# Reading a nanobody interface on a MOSC domain protein

The target is a MOSC domain-containing protein from Wenzhouxiangella sp., and the sequence used may be just one domain of it. Its binding site spans helices and strands, with a mix of aromatic, aliphatic and polar side chains.

Target sequence: MLKYVSLLETRAGGGSRQTGARLKDDGTILIEGHDLGPGVDVFLGAGMTEYEWALSIKPPGVRALKMALACDDDVLAALGQRFSGDASADLQPFLDSNDVPYEFWSRLGE

Starting nanobody: EVQLVESGGGLVQAGGSLRLSCVASGINVILLNVAWYRQPPGNERDWVATINLLGSSVADSVKGRFTVSRDNAKNTLYLQMNSLEPEDTATYYCWDNRNQIWGQGTLVTVSS

Modelled complex:
């Protein structure tokens, strides 16, 4: 069973975008992203060059996620198969449309 | 404390357009993950759209007709609704997943 899957990795123009999913020891799935570089400042303004975010799906939500994916076993493998590359942008809408509970956080950095 | 206030609802003819606003206070809107939901009369809330810094998406039922956007200077999120149909009649809410709060809702009525 996977403990981590990369969903998106891109590098261009002195910056990068990374998105991945990990399975924590307590059964929580953490879907997190990290954007670096001048593209962050262009989009957000105010001299920011780093954006981090995460969606935390606690174990009750992981059961709902497995049901929505029709997945019996390796949930991270299923996420990687369905939500990699450009499709990674569809993951959060999928959670919302299937009523999978999650908690969101983010921060900005220079 | 974080608050969300929706506005812009009203009565509109089928085929018309409306733009809903969700004004955030107590936090910079750029840090939020906001979803728009709608509750048709007598029914449960349905997901309509989501926006955060990474992008936006809309439900299949409104794809091509609704778009979401953010105005950072006004700390406001928008739901642009075009080609409205009577089935779009509902109270529209914005939901801030980061702080787990709802706005008060704004009623949209689409007449045939």
């Amino acid at each position: 069973m996977l403990k981590y899957v990369s969903l998106l990795e891109t590098r261009a123009g002195g910056g990068s975008r990374q998105t991945g999913a990990r399975l924590k020891d307590d059964g929580t799935i953490l879907i997190e992203g990290h954007d670096l570089g001048p593209g962050v400042d262009v989009f957000l303004g105010a001299g920011m060059t780093e954006y981090e975010w995460a969606l935390s799906i606690k174990p009750p939500g992981v059961r709902a996620l497995k049901m929505a994916l029709a997945c019996d076993d390796d949930v991270l493998a299923a996420l990687g198969q369905r939500f990699s590359g450009d499709a990674s942008a569809d993951l959060q809408p999928f959670l919302d449309s299937n009523d999978v509970p999650y908690e969101f956080w983010s921060r900005l950095g220079e | 404390e974080v608050q969300l206030v929706e506005s812009g609802g009203g009565l509109v003819q089928a085929g018309g357009s409306l733009r809903l606003s969700c004004v955030a206070s107590g936090i910079n809107v750029i840090l939020l993950n906001v979803a728009w939901y709608r509750q048709p009369p007598g029914n449960e809330r349905d997901w309509v759209a989501t926006i955060n810094l990474l992008g936006s998406s809309v439900a299949d039922s409104v794809k091509g007709r609704f778009t979401v956007s953010r105005d950072n200077a006004k700390n406001t999120l928008y739901l642009q609704m075009n080609s409205l149909e009577p089935e779009d009649t509902a109270t529209y809410y914005c939901w801030d997943n980061r702080n787990q709060i709802w706005g008060q809702g704004t009623l949209v009525t689409v007449s045939s």

Residues are numbered sequentially along each chain, without an antibody numbering scheme. Nothing here has been made or measured: all structures and binding effects are predictions.

The nanobody begins with all three binding loops, CDR1 to CDR3, against the target, joined by its framework residue Trp47. Each mutant is built from, and compared with, the working design, meaning the best one so far.

## 1. Asn33Tyr

Is the Asn33Tyr mutant predicted to bind worse than the working design? Yes, far worse. In CDR1, Asn33 hydrogen-bonds to the target's Gln92 and rests against its Phe104. With tyrosine there, the nanobody cannot be placed reliably. The ring may be too large for a space that suits a short amide. The starting design stays.

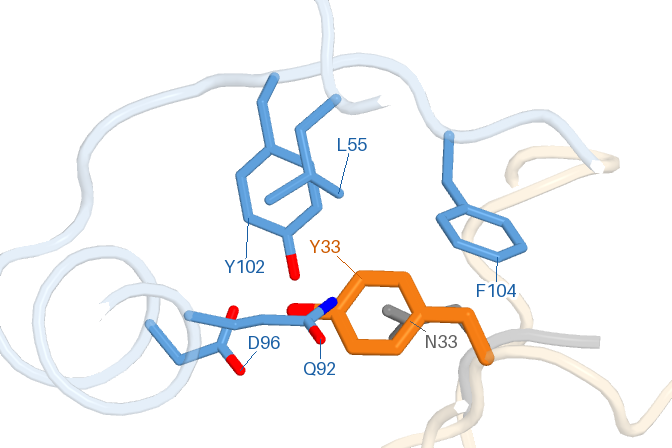
Asn33Tyr laid onto the earlier pose near the target's Gln92 and Phe104, with the old side chain gray, the new one orange and target residues blue. Dashes in these pictures mark polar contacts in a single prediction; the text follows the consensus of the predictions, so the two can differ.

## 2. Leu54His and Arg98Gln

For binding, is Leu54His with Arg98Gln an upgrade or a downgrade? A predicted upgrade. In CDR2, Leu54 touches the target's Trp53. Histidine keeps that contact, reaches Arg17 and hydrogen-bonds to Asp35. In CDR3, Gln98 preserves the arginine's hydrogen bond to the backbone of the target's Ser106, while also bonding to that serine's side chain and meeting Phe104.

CDR1 rearranges too: Leu32 replaces Ile30 against the target's Leu44 and Leu108, and Leu31 loses its backbone bond to Ser106. The added polar contacts may explain the gain, though this mutant cannot divide the credit. Both edits are carried forward.

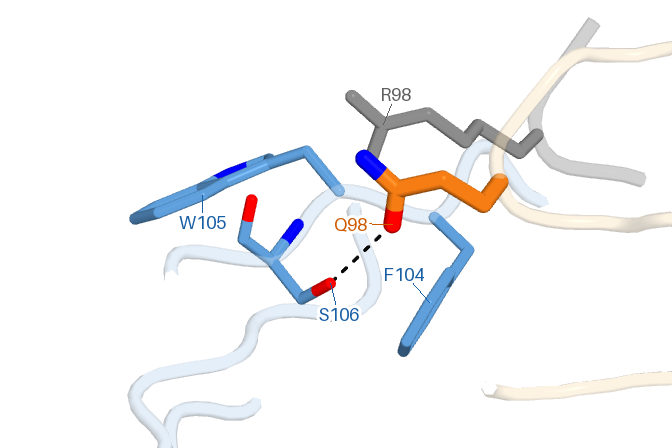
Arg98Gln beside the target's Phe104, Trp105 and Ser106.

## 3. Leu53Ala and Asn97Tyr

By the best estimate, do Leu53Ala and Asn97Tyr strengthen, weaken or preserve binding? They weaken it greatly, by this estimate. Leu53 in CDR2 lies against the target's Phe43 and Tyr51, and Asn97 in CDR3 against Phe104. The mutant has no dependable bound arrangement. Alanine could leave a hydrophobic gap, and tyrosine could crowd its neighbors. Neither edit is kept.

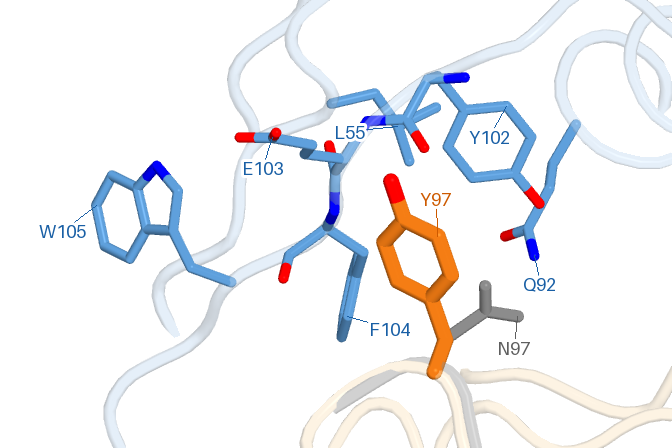
Asn97Tyr laid onto the earlier pose, near the target's Gln92, Tyr102 and Phe104.

## 4. Ser56Ala

What would you expect Ser56Ala to do to binding strength, if anything? Probably weaken it, the prediction says. Neither serine nor alanine at this CDR2 position stays in touch with the target, so the contacts do not explain the loss. The hydroxyl might help the loop hold its shape. Serine remains.

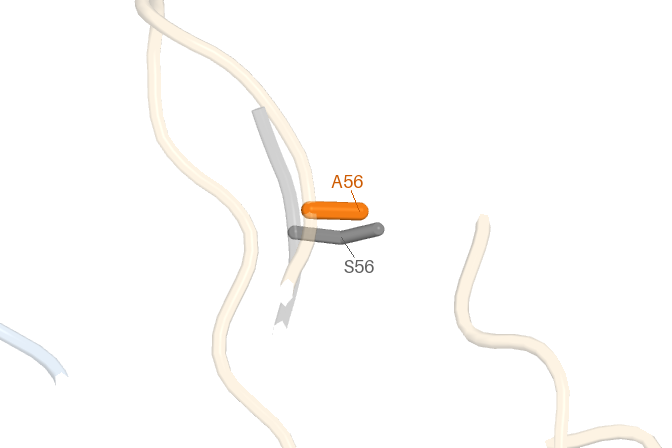
Ser56Ala, with no target residue near enough to draw.

## 5. Ser57Tyr and Asn97Val

Do Ser57Tyr and Asn97Val weaken or strengthen the nanobody's grip? They are predicted to weaken it severely. Ser57 in CDR2 sits against the target's Pro93, and Asn97 against Phe104. After the edits, the model finds no convincing placement. Tyrosine adds considerable bulk, while valine trades an amide for a branched, nonpolar group, and either could be responsible. Both are dropped.

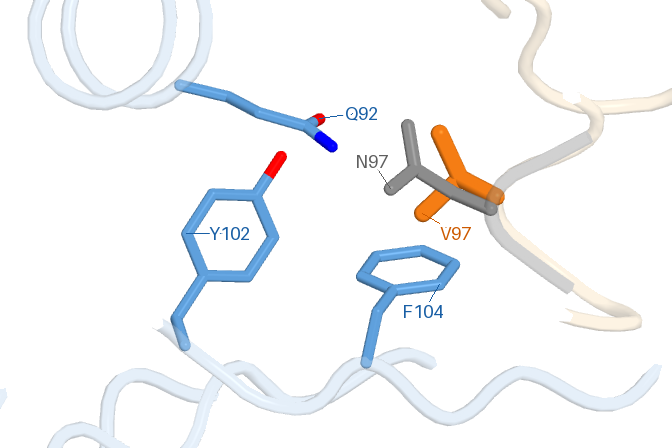
Asn97Val among the target's Gln92, Tyr102 and Phe104.

## 6. Thr50Ser

Is the Thr50Ser mutant expected to bind worse than the working design? Yes, it is. Both side chains at this CDR2 position hydrogen-bond to the target's Asp96. Elsewhere, the binder's Asn72 gains contact with the target's Leu44, including a bond to its backbone, while Gln98 leaves Phe104.

Since the bond to Asp96 survives, the missing methyl group may be what matters, perhaps by holding the hydroxyl in position. Threonine stays.

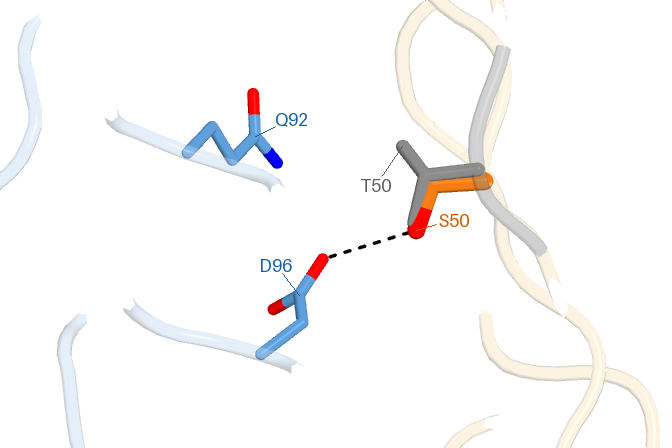
Thr50Ser next to the target's Gln92 and Asp96.

## 7. Asn28Pro and Gly55Leu

Is Asn28Pro with Gly55Leu an upgrade or a downgrade for binding? An upgrade, as modelled. Position 28 in CDR1 has no lasting target contact before or after. Gly55 in CDR2 has none either, but leucine there reaches the target's helix at Gln92 and Pro93.

The whole pose shifts. The binder's Leu31 regains its backbone bond to Ser106 and touches Leu108, and its Asn52 meets Phe104. In exchange, Leu32 leaves Leu44 and Leu108, and His54 loses its bond to Asp35. Leucine plausibly covers more of the helix, and proline may stiffen CDR1, but neither is tried alone. Both join the working design.

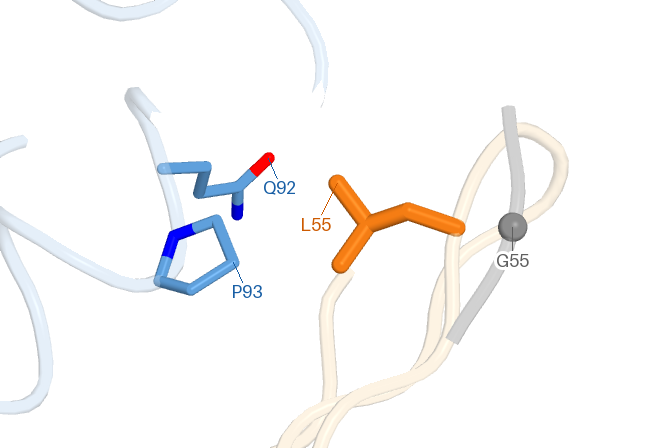
Gly55Leu facing the target's Gln92 and Pro93.

## 8. Thr50Gln

Would you estimate that Thr50Gln strengthens, weakens or preserves binding? It weakens it sharply, by this estimate. Threonine hydrogen-bonds to the target's Asp96, whereas the glutamine mutant has no trustworthy pose. Glutamine can also donate hydrogen bonds, but its longer chain probably overshoots this partner. Given the serine result, shape seems to matter alongside polarity, and Thr50 is retained.

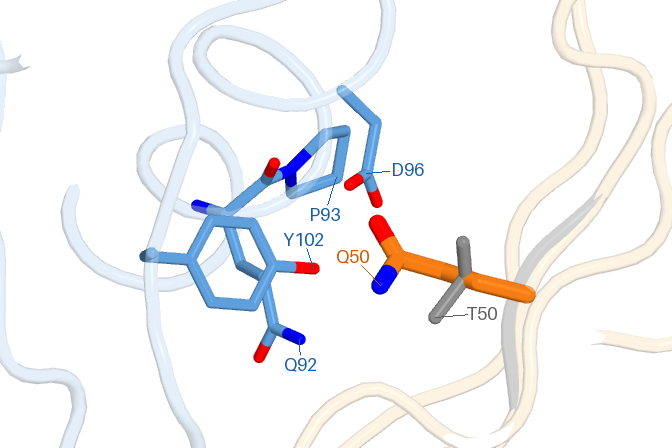
Thr50Gln laid onto the earlier pose, near the target's Gln92, Pro93 and Asp96.

## 9. Leu31Phe and Asn97Tyr

What, if anything, should Leu31Phe with Asn97Tyr do to binding? Probably weaken it a great deal. Leu31 in CDR1 bonds through its backbone to the target's Ser106 and leans on Leu108. In the current pose, Asn97 nestles against the target's Tyr102 and Phe104 and hydrogen-bonds to their backbone.

The mutant cannot be positioned with confidence. Asn97Tyr also appears in an earlier losing pair, so this says little about phenylalanine at position 31. The working design is unchanged.

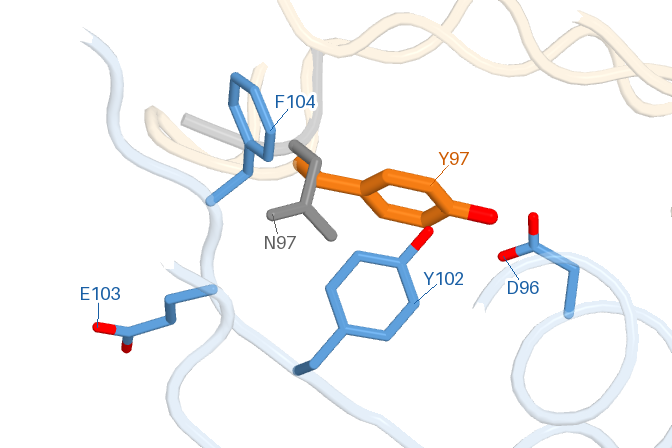
Asn97Tyr laid onto the earlier pose, beside the target's Tyr102, Glu103 and Phe104.

## 10. Asn52Ile

Does Asn52Ile weaken or strengthen the grip on the target? It weakens the predicted grip drastically. Asn52 in CDR2 resembles Asn33, bonding to the target's Gln92 while touching Phe104. With isoleucine, no reliable complex emerges. A similarly sized nonpolar side chain cannot supply that hydrogen bond, and may leave Gln92 covered without a partner. Asparagine stays.

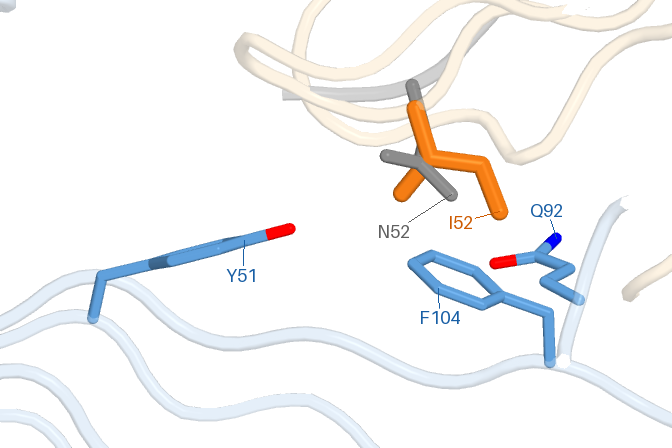
Asn52Ile laid onto the earlier pose, among the target's Tyr51, Gln92 and Phe104.

## 11. Leu53Trp and Ser57Arg

Is the mutant with Leu53Trp and Ser57Arg computed to bind worse than the working design? Yes, much worse. Leu53 now occupies a hydrophobic patch formed by the target's Phe43, Leu44 and Tyr51, and Ser57 still adjoins Pro93. Where the mutant sits is uncertain. Both replacements are much larger, so crowding is plausible at either position. Neither is adopted.

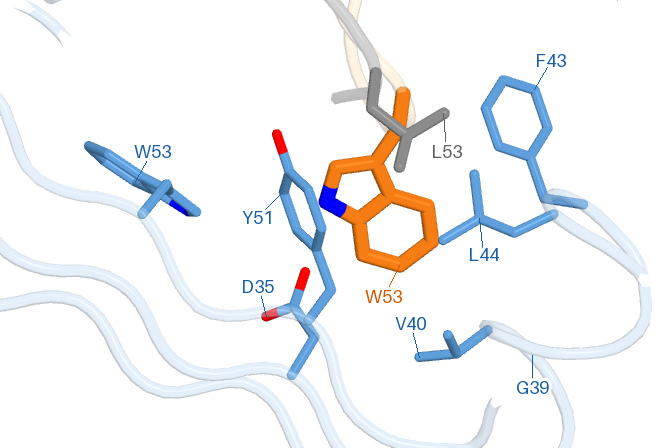
Leu53Trp near the target's Phe43, Leu44, Tyr51 and Trp53.

## 12. Thr50Asn and Leu55Pro

For binding, do Thr50Asn and Leu55Pro make an upgrade or a downgrade? A large predicted downgrade. Beforehand, Thr50 bonds to the target's Asp96, and the binder's Leu55 covers Gln92 and Pro93. Afterward, there is no credible pose to inspect. Asparagine may present its hydrogen-bond donor at the wrong angle, or proline may distort CDR2 by restricting its backbone. The pair is set aside.

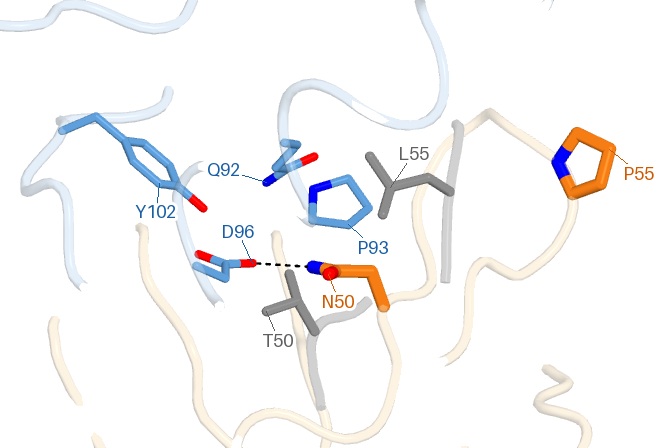
Thr50Asn and Leu55Pro by the target's Gln92, Pro93, Asp96 and Tyr102.

## 13. Asn97Phe

What is the best estimate for Asn97Phe: stronger, weaker or unchanged binding? Far weaker, by this estimate. Asn97 bonds to the backbone of the target's Tyr102 and Phe104, and replacing it leaves the nanobody without a well-defined placement.

Aromatic neighbors might seem to invite another ring, but backbone groups need polar partners. Phenylalanine, tyrosine and valine all lack the short amide, which could explain every loss involving this position, although only this mutant isolates it. Asn97 remains.

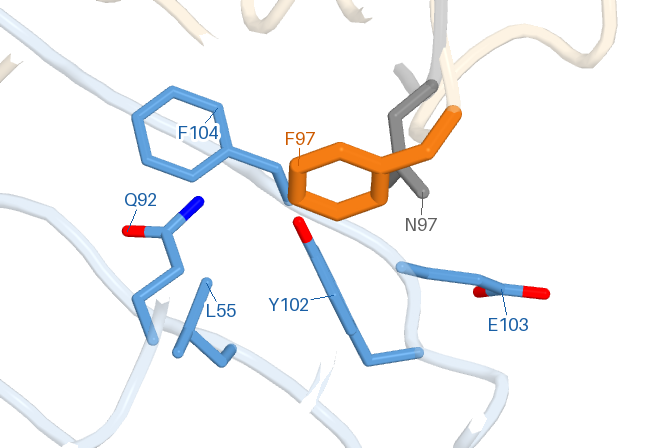
Asn97Phe laid onto the earlier pose, near the target's Tyr102, Glu103 and Phe104.

## 14. His54Leu

What would you expect His54Leu to do to the strength of binding? Probably weaken it, going by the model. This edit restores the starting residue, and leucine touches the target's Tyr51 and Trp53 just as histidine does. The contacts therefore leave the difference unexplained, though a flat, polar ring may suit these aromatics better. Histidine stays, now with evidence of its own benefit.

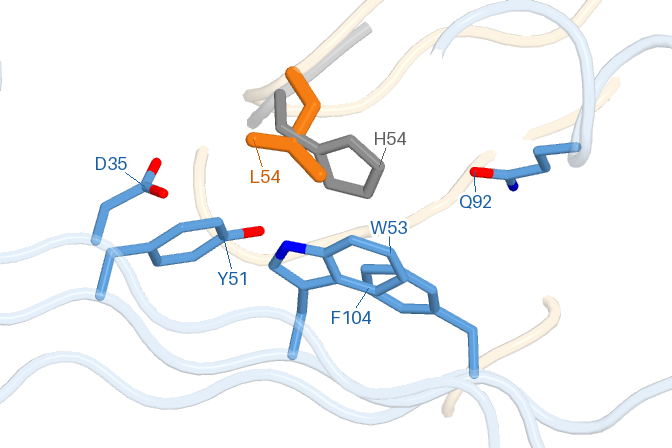
His54Leu beside the target's Asp35, Tyr51 and Trp53.

## 15. Asn33Met

Does Asn33Met weaken or strengthen the nanobody's hold? It is expected to weaken it greatly. Asn33 still bonds to the target's Gln92 and touches Phe104, while the methionine mutant yields no dependable complex. Methionine is slimmer and more flexible than tyrosine, yet also fares badly. The position appears to need a short hydrogen-bonding group, so asparagine is kept.

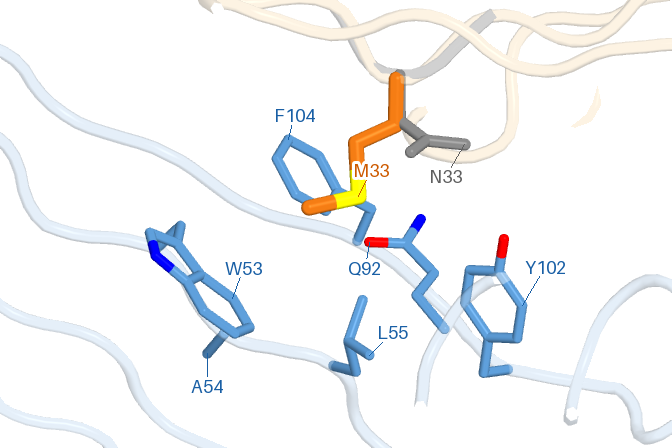
Asn33Met laid onto the earlier pose, near the target's Trp53, Gln92 and Phe104.

## 16. Ile30Leu

Is the Ile30Leu mutant predicted to bind worse than the working design? No, it is predicted to bind better. In CDR1, Ile30 touches the target's Leu108, whereas leucine meets Leu44. The two side chains have the same size but branch at different points. Leucine may spread the hydrophobic contact more usefully, since the binder's Leu31 already covers Leu108. The edit is carried forward.

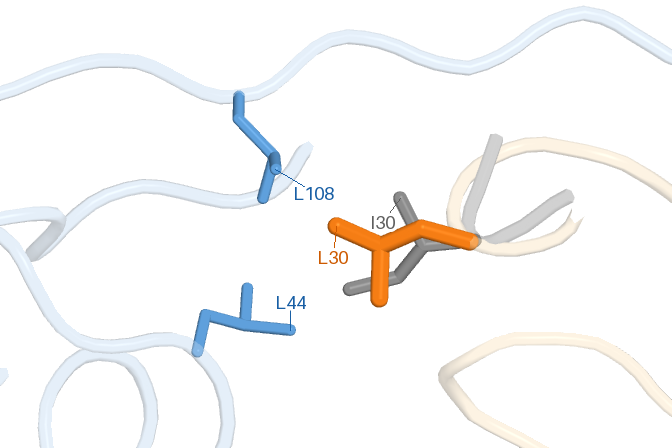
Ile30Leu with the target's Leu44 and Leu108.

## 17. Ser57Asp

Is Ser57Asp an upgrade or a downgrade for binding? A steep downgrade, in the prediction. Serine rests against the target's Pro93, and with aspartate the nanobody has no reliable position. A charge is costly to bury against proline, and the target's Asp96 on the same helix might repel it. The tyrosine and arginine mutants also lose, albeit with other edits present, so limited room could be the common cause. Serine stays.

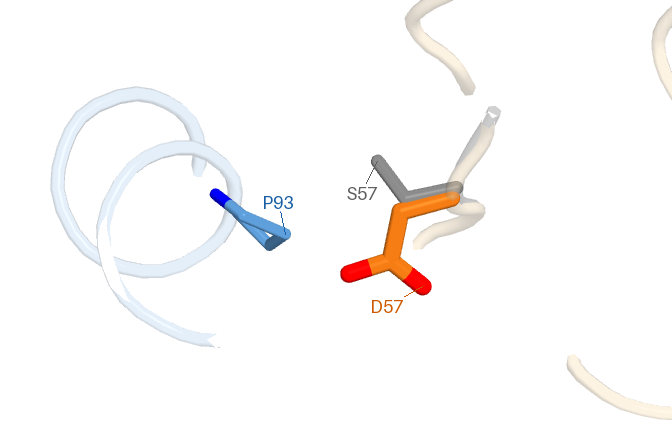
Ser57Asp laid onto the earlier pose, next to the target's Pro93.

## What this target wants from a binder

The best design overall carries Asn28Pro, Ile30Leu, Leu54His, Gly55Leu and Arg98Gln. It is predicted to bind far better than the start, with moderate confidence in the modelled interface.

Final nanobody: EVQLVESGGGLVQAGGSLRLSCVASGIPVLLLNVAWYRQPPGNERDWVATINLHLSSVADSVKGRFTVSRDNAKNTLYLQMNSLEPEDTATYYCWDNQNQIWGQGTLVTVSS

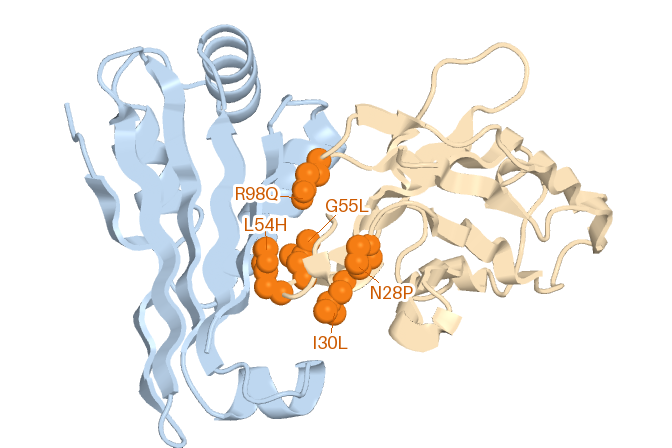
The final complex, with the target pale blue, the binder pale orange and the side chains that differ from the start as orange spheres.

The predictions favor a core of compact polar side chains. The binder's Asn33 and Asn52 bond to the target's Gln92, Thr50 to Asp96, and Asn97 to the backbone of Tyr102 and Phe104. Every mutant that alters one of these positions does worse.

Around that core, they favor moderately sized hydrophobic residues. The binder's Leu30, Leu31 and Leu53 together cover the target's Leu44, Tyr51 and Leu108, with Leu31 also bonding through its backbone to Ser106. The target's Pro93 meets the binder's Leu55, small Ser57 and Trp47, which is never varied. Histidine is preferred to leucine at binder position 54, where it finishes against the target's Tyr51, Trp53 and Phe104, hydrogen-bonded to Tyr51. Pro28 and Gln98 arrive only in pairs and have no steady contact in the final model, so their individual value is uncertain.

The predictions argue against bulky or nonpolar replacements for the core asparagines, against lengthening or trimming Thr50, and against aspartate, and possibly any larger residue, at binder position 57. They also favor keeping Ser56, even though it lies away from the target.